# Nanobody design against a DUF1284 protein

The target is a DUF1284 domain-containing protein from Lachnospiraceae: MNLILRPHHLLCTQSYEGRGYSPQFVENMDKITDILRKPTPTRICLKRDTDSLCEKCPNKLGENQCRGQDHVKKIDEKVLQYFHLEEKEYEYQSLIGKIREEMKEEILEDICGECSWYQNDGCIIRECVGIEG

The starting nanobody, numbered sequentially along its chain, is: QVQLVESGGGLVQAGGSLRLSCAASGSIISKNRMGWYRQAPGKQRELVAAIGRRGGLRYADSVKGRFTISRDNAKNTVYLQMNSLKPGDTAVYYCNLKEFLEYGPTSYWGQGTQVTVSS

The predicted pose of the binder on its target:
Amino acid sequence: MNLILRPHHLLCTQSYEGRGYSPQFVENMDKITDILRKPTPTRICLKRDTDSLCEKCPNKLGENQCRGQDHVKKIDEKVLQYFHLEEKEYEYQSLIGKIREEMKEEILEDICGECSWYQNDGCIIRECVGIEG
Amino acid sequence: QVQLVESGGGLVQAGGSLRLSCAASGSIISKNRMGWYRQAPGKQRELVAAIGRRGGLRYADSVKGRFTISRDNAKNTVYLQMNSLKPGDTAVYYCNLKEFLEYGPTSYWGQGTQVTVSS
């Protein structure tokens, strides 16, 4: 199964813990993370666009449209640049491994620093990427 | 099989204190992130306090200065000391053990213990 992920959702699929915007969003995230969080290689397609997570997100306003679109596009671009990624197919597990090895605190703060989930809701992304224990 | 058993909940008057305990088996708490979460009726479960693999501490803003998470690695047990309790702290409190695997985190949860703070 090929999933479409926008770049910053590489981090969200690691930090997700069963909380979200709506019951439909949570159900979708449960399904997607159940697929991705396996040792079995899973192919994904990186695309700077609304993606498989966005399908049930209440912030999706339409085809390739999201509430806060300018901000979301900026953080997607940062992920591509920091980790030298392109919009193509990858193995999810390999990408997560690369991110964990290359992530630095300043990079994570640049990408996630303005996210309310990161600031206020016990987000575990720092632990997921090895910056905080 | 990982198991988490919470204890120490109950009814307490506002201003009072309780100490929650979570005994873990089937996994070593010092190698994992341990946390306390709570859920009040009609709300989503929220983080209260966590202690990381390297000892880093995190608290929800609403409990800072009143609650303290700690662990006893020899007893494989994590604690939540709750002081200056308020009616708003009323909730079911859950112990959480989180393993950070290569492909993502996985969590184990206790069954929960009720804390009720009367005014």

All structures and binding effects here are computed, not measured.

## Design 1: K98R

Problem: What happens when K98R swaps one positive side chain for another in CDR3?

Solution: The design comes out behind the start in the prediction. K98 packs against target E17 and I124 and forms a salt bridge with E17. Arginine yields no reliable pose despite keeping the charge, so its bulkier tip may fit poorly.

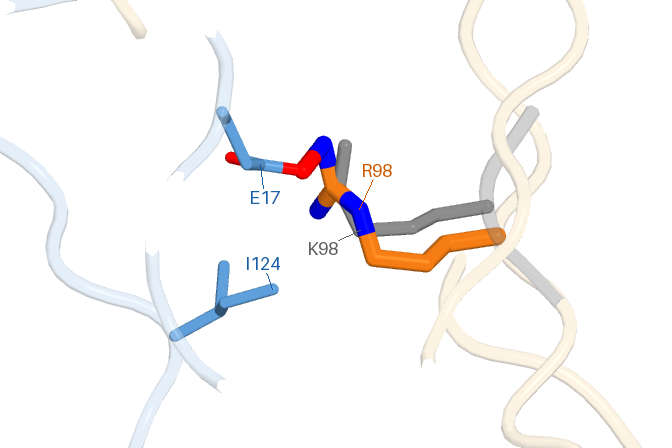
K98R beside target E17 and I124, with the old side chain gray, the new one orange and target residues blue. Throughout, dashed lines are the polar contacts of just the one model drawn; the description keeps to bonds found in a majority of the models.

## Design 2: Y103I

Problem: Can a branched hydrocarbon replace a CDR3 ring, as in Y103I?

Solution: The prediction puts Y103I behind the start. Y103 lies against target R37, K38 and P39, and its backbone hydrogen-bonds to target Q14. The mutant cannot be placed confidently, perhaps because isoleucine covers that surface less well than a broad ring.

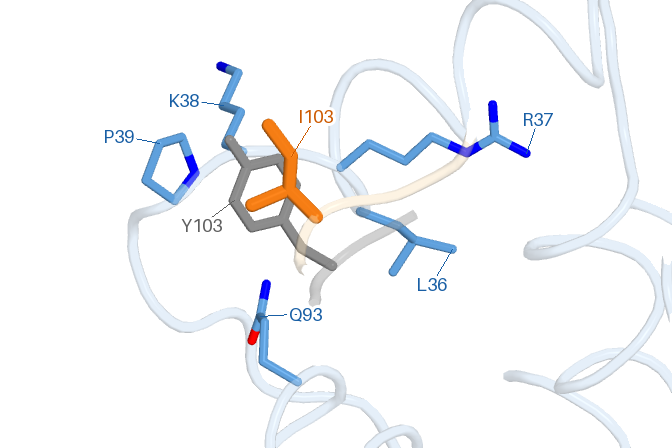
Y103I with target R37, K38 and P39.

## Design 3: F100Y/G104L

Problem: F100Y/G104L adds a hydroxyl and a hydrophobic side chain to CDR3. How does it fare?

Solution: It falls behind the start in the prediction. F100 sits against target I124, E127 and C128, while G104 grazes target Q14 and R37. No dependable pose emerges. Burying a hydroxyl or losing glycine's flexibility could each be costly.

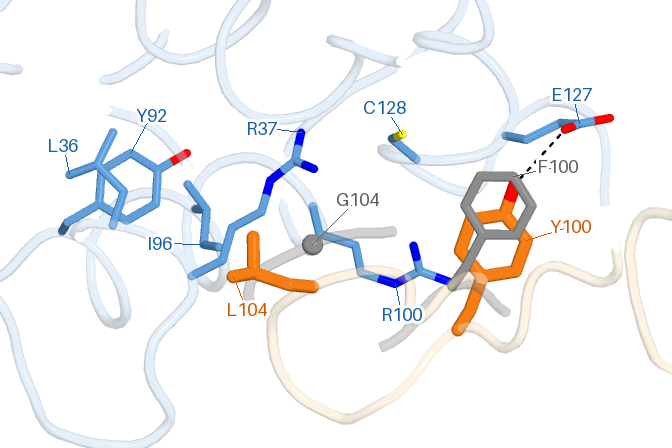
F100Y/G104L with target R37, E127 and C128.

## Design 4: R58N

Problem: Does it matter if R58N removes a charge from CDR2?

Solution: The design comes out about level in the prediction, so the start remains the current lead. R58 hydrogen-bonds to the backbone of target C123, whereas N58 only brushes target G122. Gains elsewhere may compensate: binder Y37 hydrogen-bonds to target E17, and binder R53 forms a salt bridge and a hydrogen bond with target E127.

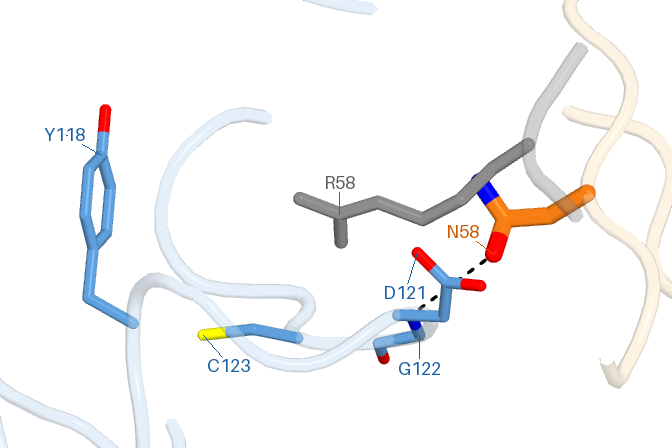
R58N near target G122 and C123.

## Design 5: R33K/G52D

Problem: What follows when R33K/G52D puts lysine in CDR1 and an acid in CDR2?

Solution: This pair trails the current lead in the prediction. R33 forms a salt bridge with target E127, and G52 skims target G133. The new pose is uncertain. Lysine may pair less well than arginine, or aspartate may be repelled by this acidic region.

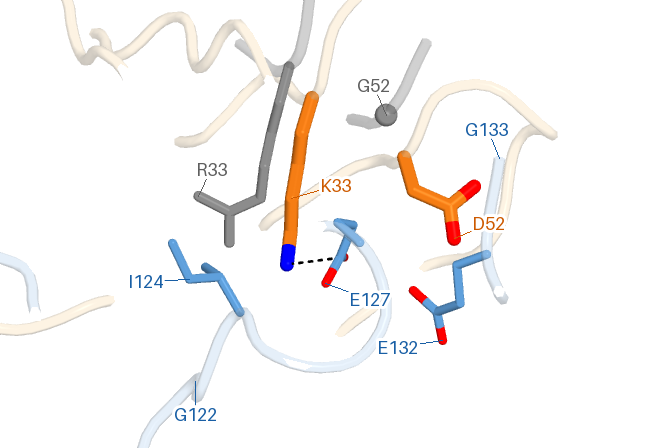
R33K/G52D with target E127, E132 and G133.

## Design 6: R33G/R54S

Problem: R33G/R54S trims arginines from CDR1 and CDR2. Where does that leave the binder?

Solution: It lands behind the current lead in the prediction, with no trustworthy pose. Glycine cannot make R33's salt bridge to target E127, and serine offers less surface than R54 lays against target G133. Both designs that alter R33 lose ground, though neither isolates it.

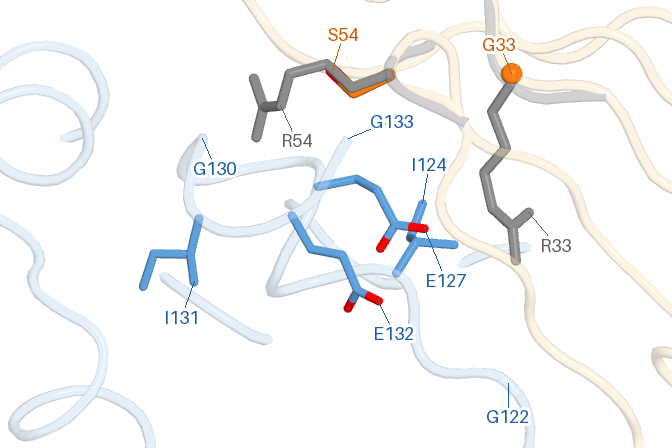
R33G/R54S laid onto the earlier design's pose, with target E127 and G133.

## Design 7: K98N

Problem: What if K98N makes this CDR3 position short and neutral?

Solution: K98N comes out ahead in the prediction and becomes the current lead. The salt bridge to target E17 disappears, and N98 only grazes target E17 and I124. In the framework, binder Y37 and R45 now pack against target R19, and Y37 hydrogen-bonds to the backbone of target G122, while binder R58 loses its bond to target C123. A smaller residue may let the framework settle closer, which would also fit the K98R result.

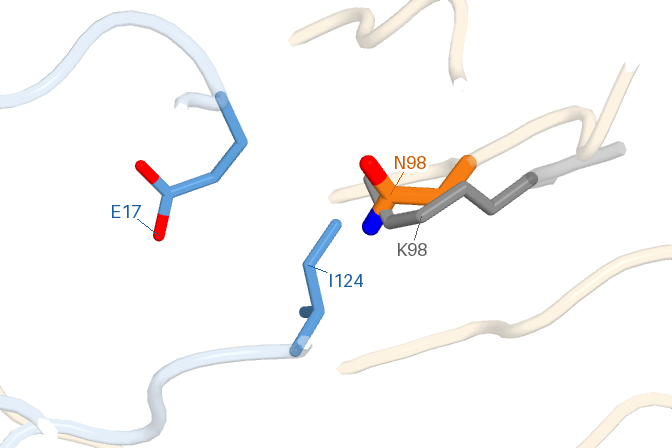
K98N beside target E17 and I124.

## Design 8: R53N/Y103Q

Problem: How do amides serve in CDR2 and CDR3 with R53N/Y103Q?

Solution: The prediction places this design far behind. In the current lead, R53 holds target E127 through packing, hydrogen bonds and a salt bridge, and Y103 covers target R37, K38, P39 and Q93. The mutant has no convincing pose, plausibly for want of the charge, the ring or both.

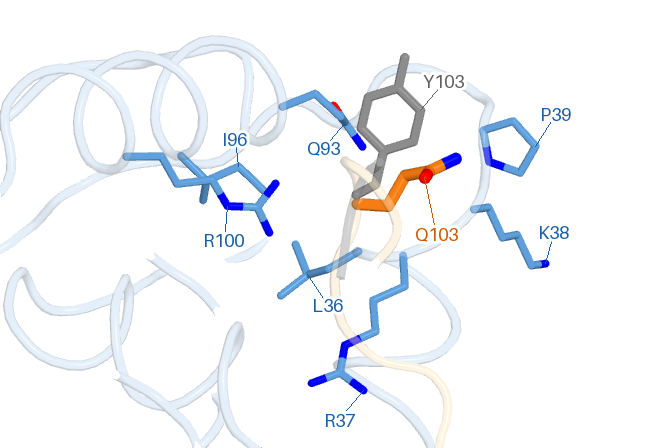
Y103Q with target R37, K38, P39 and Q93.

## Design 9: R33K/G56R

Problem: R33K/G56R replaces an arginine in CDR1 and adds one in CDR2. What is the net effect?

Solution: The pair ends up far behind in the prediction and cannot be reliably positioned. In the current lead, R33 rests on target I124 and pairs with target E127, while G56 bonds backbone to backbone with target G133. Arginine may crowd that close approach, though R33K could also be responsible.

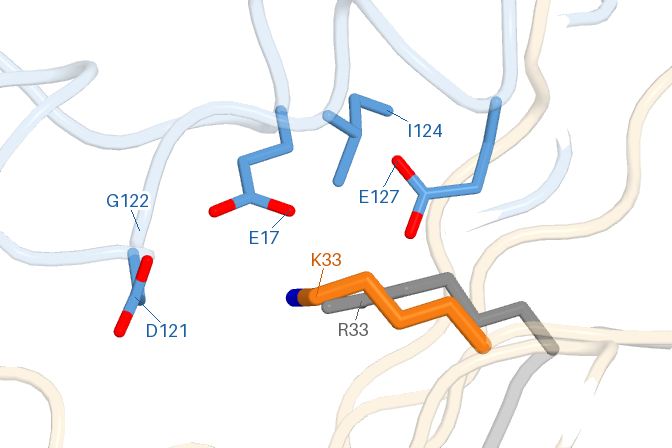
R33K with target I124 and E127.

## Design 10: N98K/P105I

Problem: What comes of N98K/P105I, which restores a lysine and replaces a proline in CDR3?

Solution: It comes out far behind in the prediction, without a credible pose. P105 nestles among target Q14, R37, I124 and C128, and its backbone hydrogen-bonds to that arginine. Isoleucine may distort this fit, but N98K also undoes the earlier gain beside target E17.

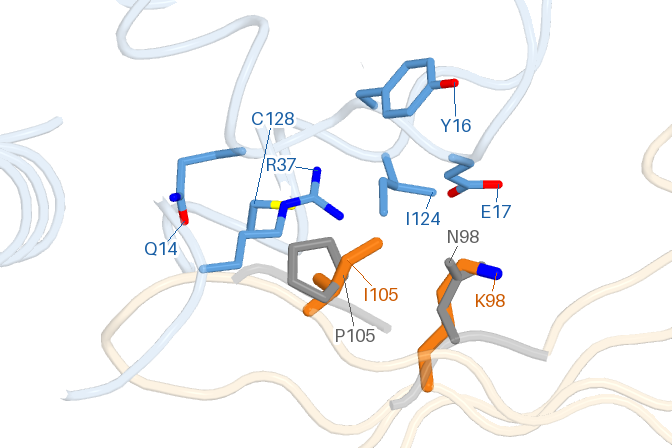
N98K/P105I with target Q14, E17, R37, I124 and C128.

## Design 11: E102R/P105I

Problem: How does the same proline mutation do alongside a CDR3 charge reversal, in E102R/P105I?

Solution: In the prediction, it finishes behind the current lead. The backbone of E102 hydrogen-bonds to target R100, so arginine here might meet repulsion, and P105's packing is again at risk. With the new pose unresolved, both explanations remain inferences.

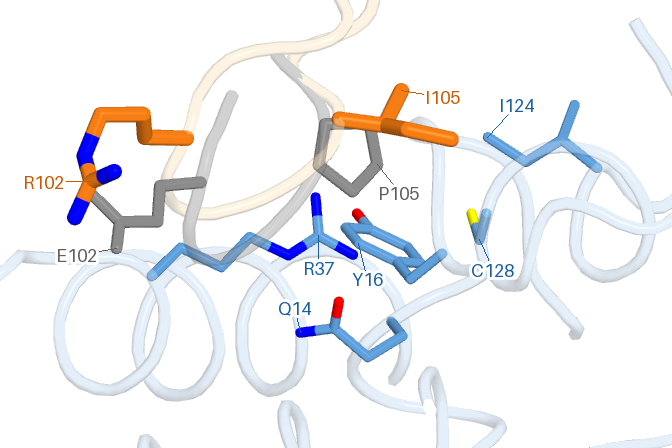
E102R/P105I laid onto the earlier design's pose, with target Q14, R37, I124 and C128.

## Design 12: L101W/S107R

Problem: What does extra bulk in CDR3 bring with L101W/S107R?

Solution: The design drops far behind in the prediction. L101 only brushes target R100, and S107 packs against target E17. Although arginine could in principle pair with that glutamate, no reliable complex emerges, suggesting that at least one new side chain is too large.

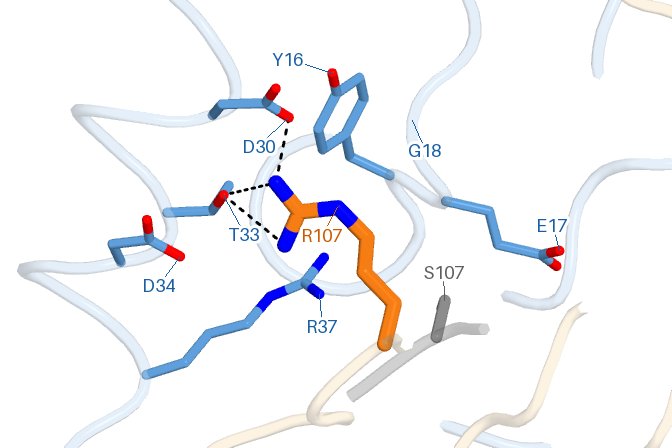
S107R near target Y16, E17 and G18.

## Design 13: G56S/E102T

Problem: G56S/E102T brings small hydroxyl side chains to CDR2 and CDR3. Which way does it go?

Solution: It moves ahead in the prediction, and both mutations join K98N in the current lead. S56 keeps glycine's backbone bond to target G133 and adds packing and another hydrogen bond to that residue. T102 retains the backbone bond to target R100. Serine's added contacts offer a plausible reason, but the two mutations are not tested separately.

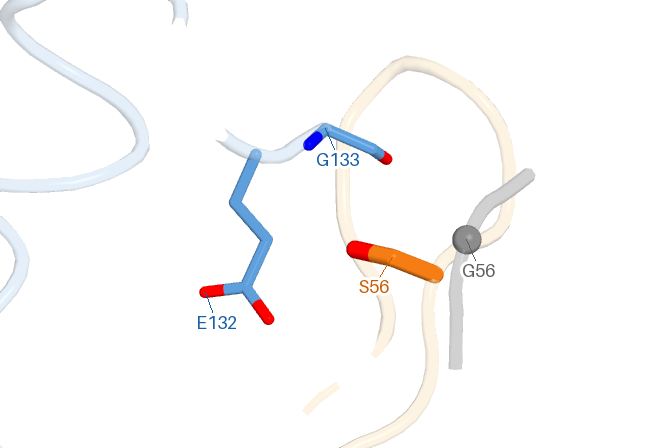
G56S beside target E132 and G133.

## Design 14: R58M/N98T

Problem: What results when R58M/N98T places methionine in CDR2 and threonine in CDR3?

Solution: The prediction leaves it behind the current lead. There, R58 forms a salt bridge with target E132 despite lying near the positive target R126. M58 makes no lasting contact, and T98 grazes target I124 without N98's light touch on target E17. Binder R53 and S56 also lose their packing on target E127 and G133, respectively. These losses may outweigh any relief from repulsion.

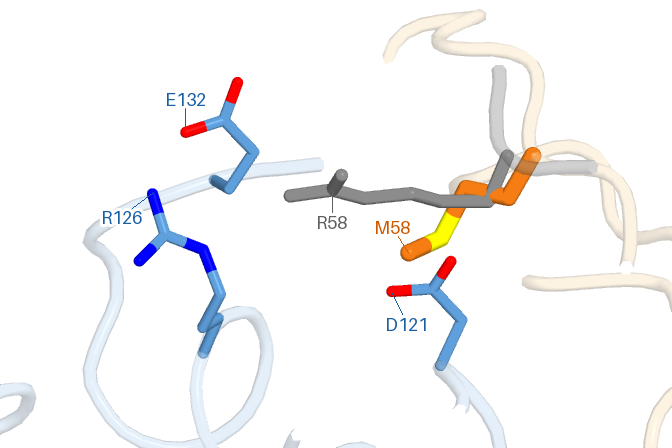
R58M with target D121, R126 and E132.

## Design 15: L101I/P105S

Problem: How does CDR3 respond to the altered branching and flexibility of L101I/P105S?

Solution: This design comes out far behind in the prediction. Where L101 skims target R100, I101 packs against target R37. S105 keeps the backbone bond to target R37 but loses proline's packing, and binder R53 loses its salt bridge, packing and a hydrogen bond with target E127. Every design replacing P105 falls behind, which suggests that its ring matters, although each carries a second mutation.

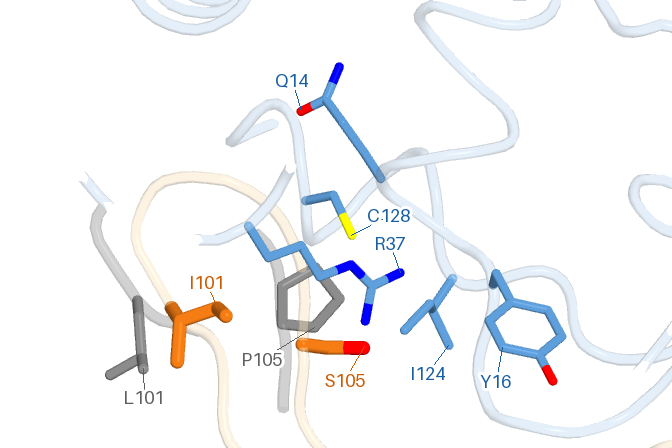
L101I/P105S with target Q14, R37, I124 and C128.

## Design 16: I29L/S30R

Problem: I29L/S30R reshapes a hydrophobic residue and adds a charge in CDR1. What is the result?

Solution: The pair comes out ahead in the prediction and enters the current lead. Neither position touches the target steadily before or after, so the contacts do not explain the gain.

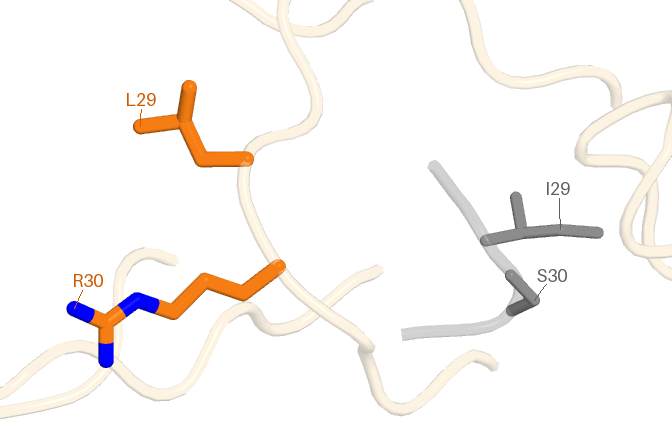
I29L/S30R with the old binder laid onto the new pose and no target residue close enough to draw.

## The final design

The best design overall, I29L/S30R/G56S/K98N/E102T, comes out far ahead of the start in the prediction and has a confidently modelled interface: QVQLVESGGGLVQAGGSLRLSCAASGSILRKNRMGWYRQAPGKQRELVAAIGRRGSLRYADSVKGRFTISRDNAKNTVYLQMNSLKPGDTAVYYCNLNEFLTYGPTSYWGQGTQVTVSS

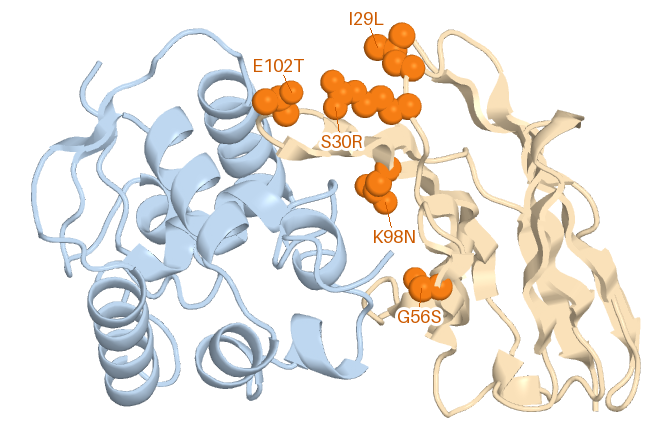
The final complex, with the target pale blue, the binder pale orange and side chains that differ from the start as orange spheres.

## What this target wants from a binder

The predictions favor rings in CDR3: F100 against target I124, E127 and C128, Y103 across target R37 to P39, and P105 among target Q14, R37, I124 and C128. They also favor arginines facing the target's acidic end, with binder R33 and R53 pairing with target E127, and binder R58 with target E132.

Small polar residues appear to suit binder positions 56, where serine bonds to target G133, and 107, beside target E17. At binder position 98, asparagine is preferred even at the cost of a salt bridge. The framework contributes too, with Y37, R45 and W109 against target R19, and L47 against target D121 and G122.

The predictions argue against long positive side chains at binder position 98 and isoleucine at 103. On the less direct evidence of paired mutations, they also discourage replacing P105 or the salt-bridging arginines, and adding bulk to CDR3.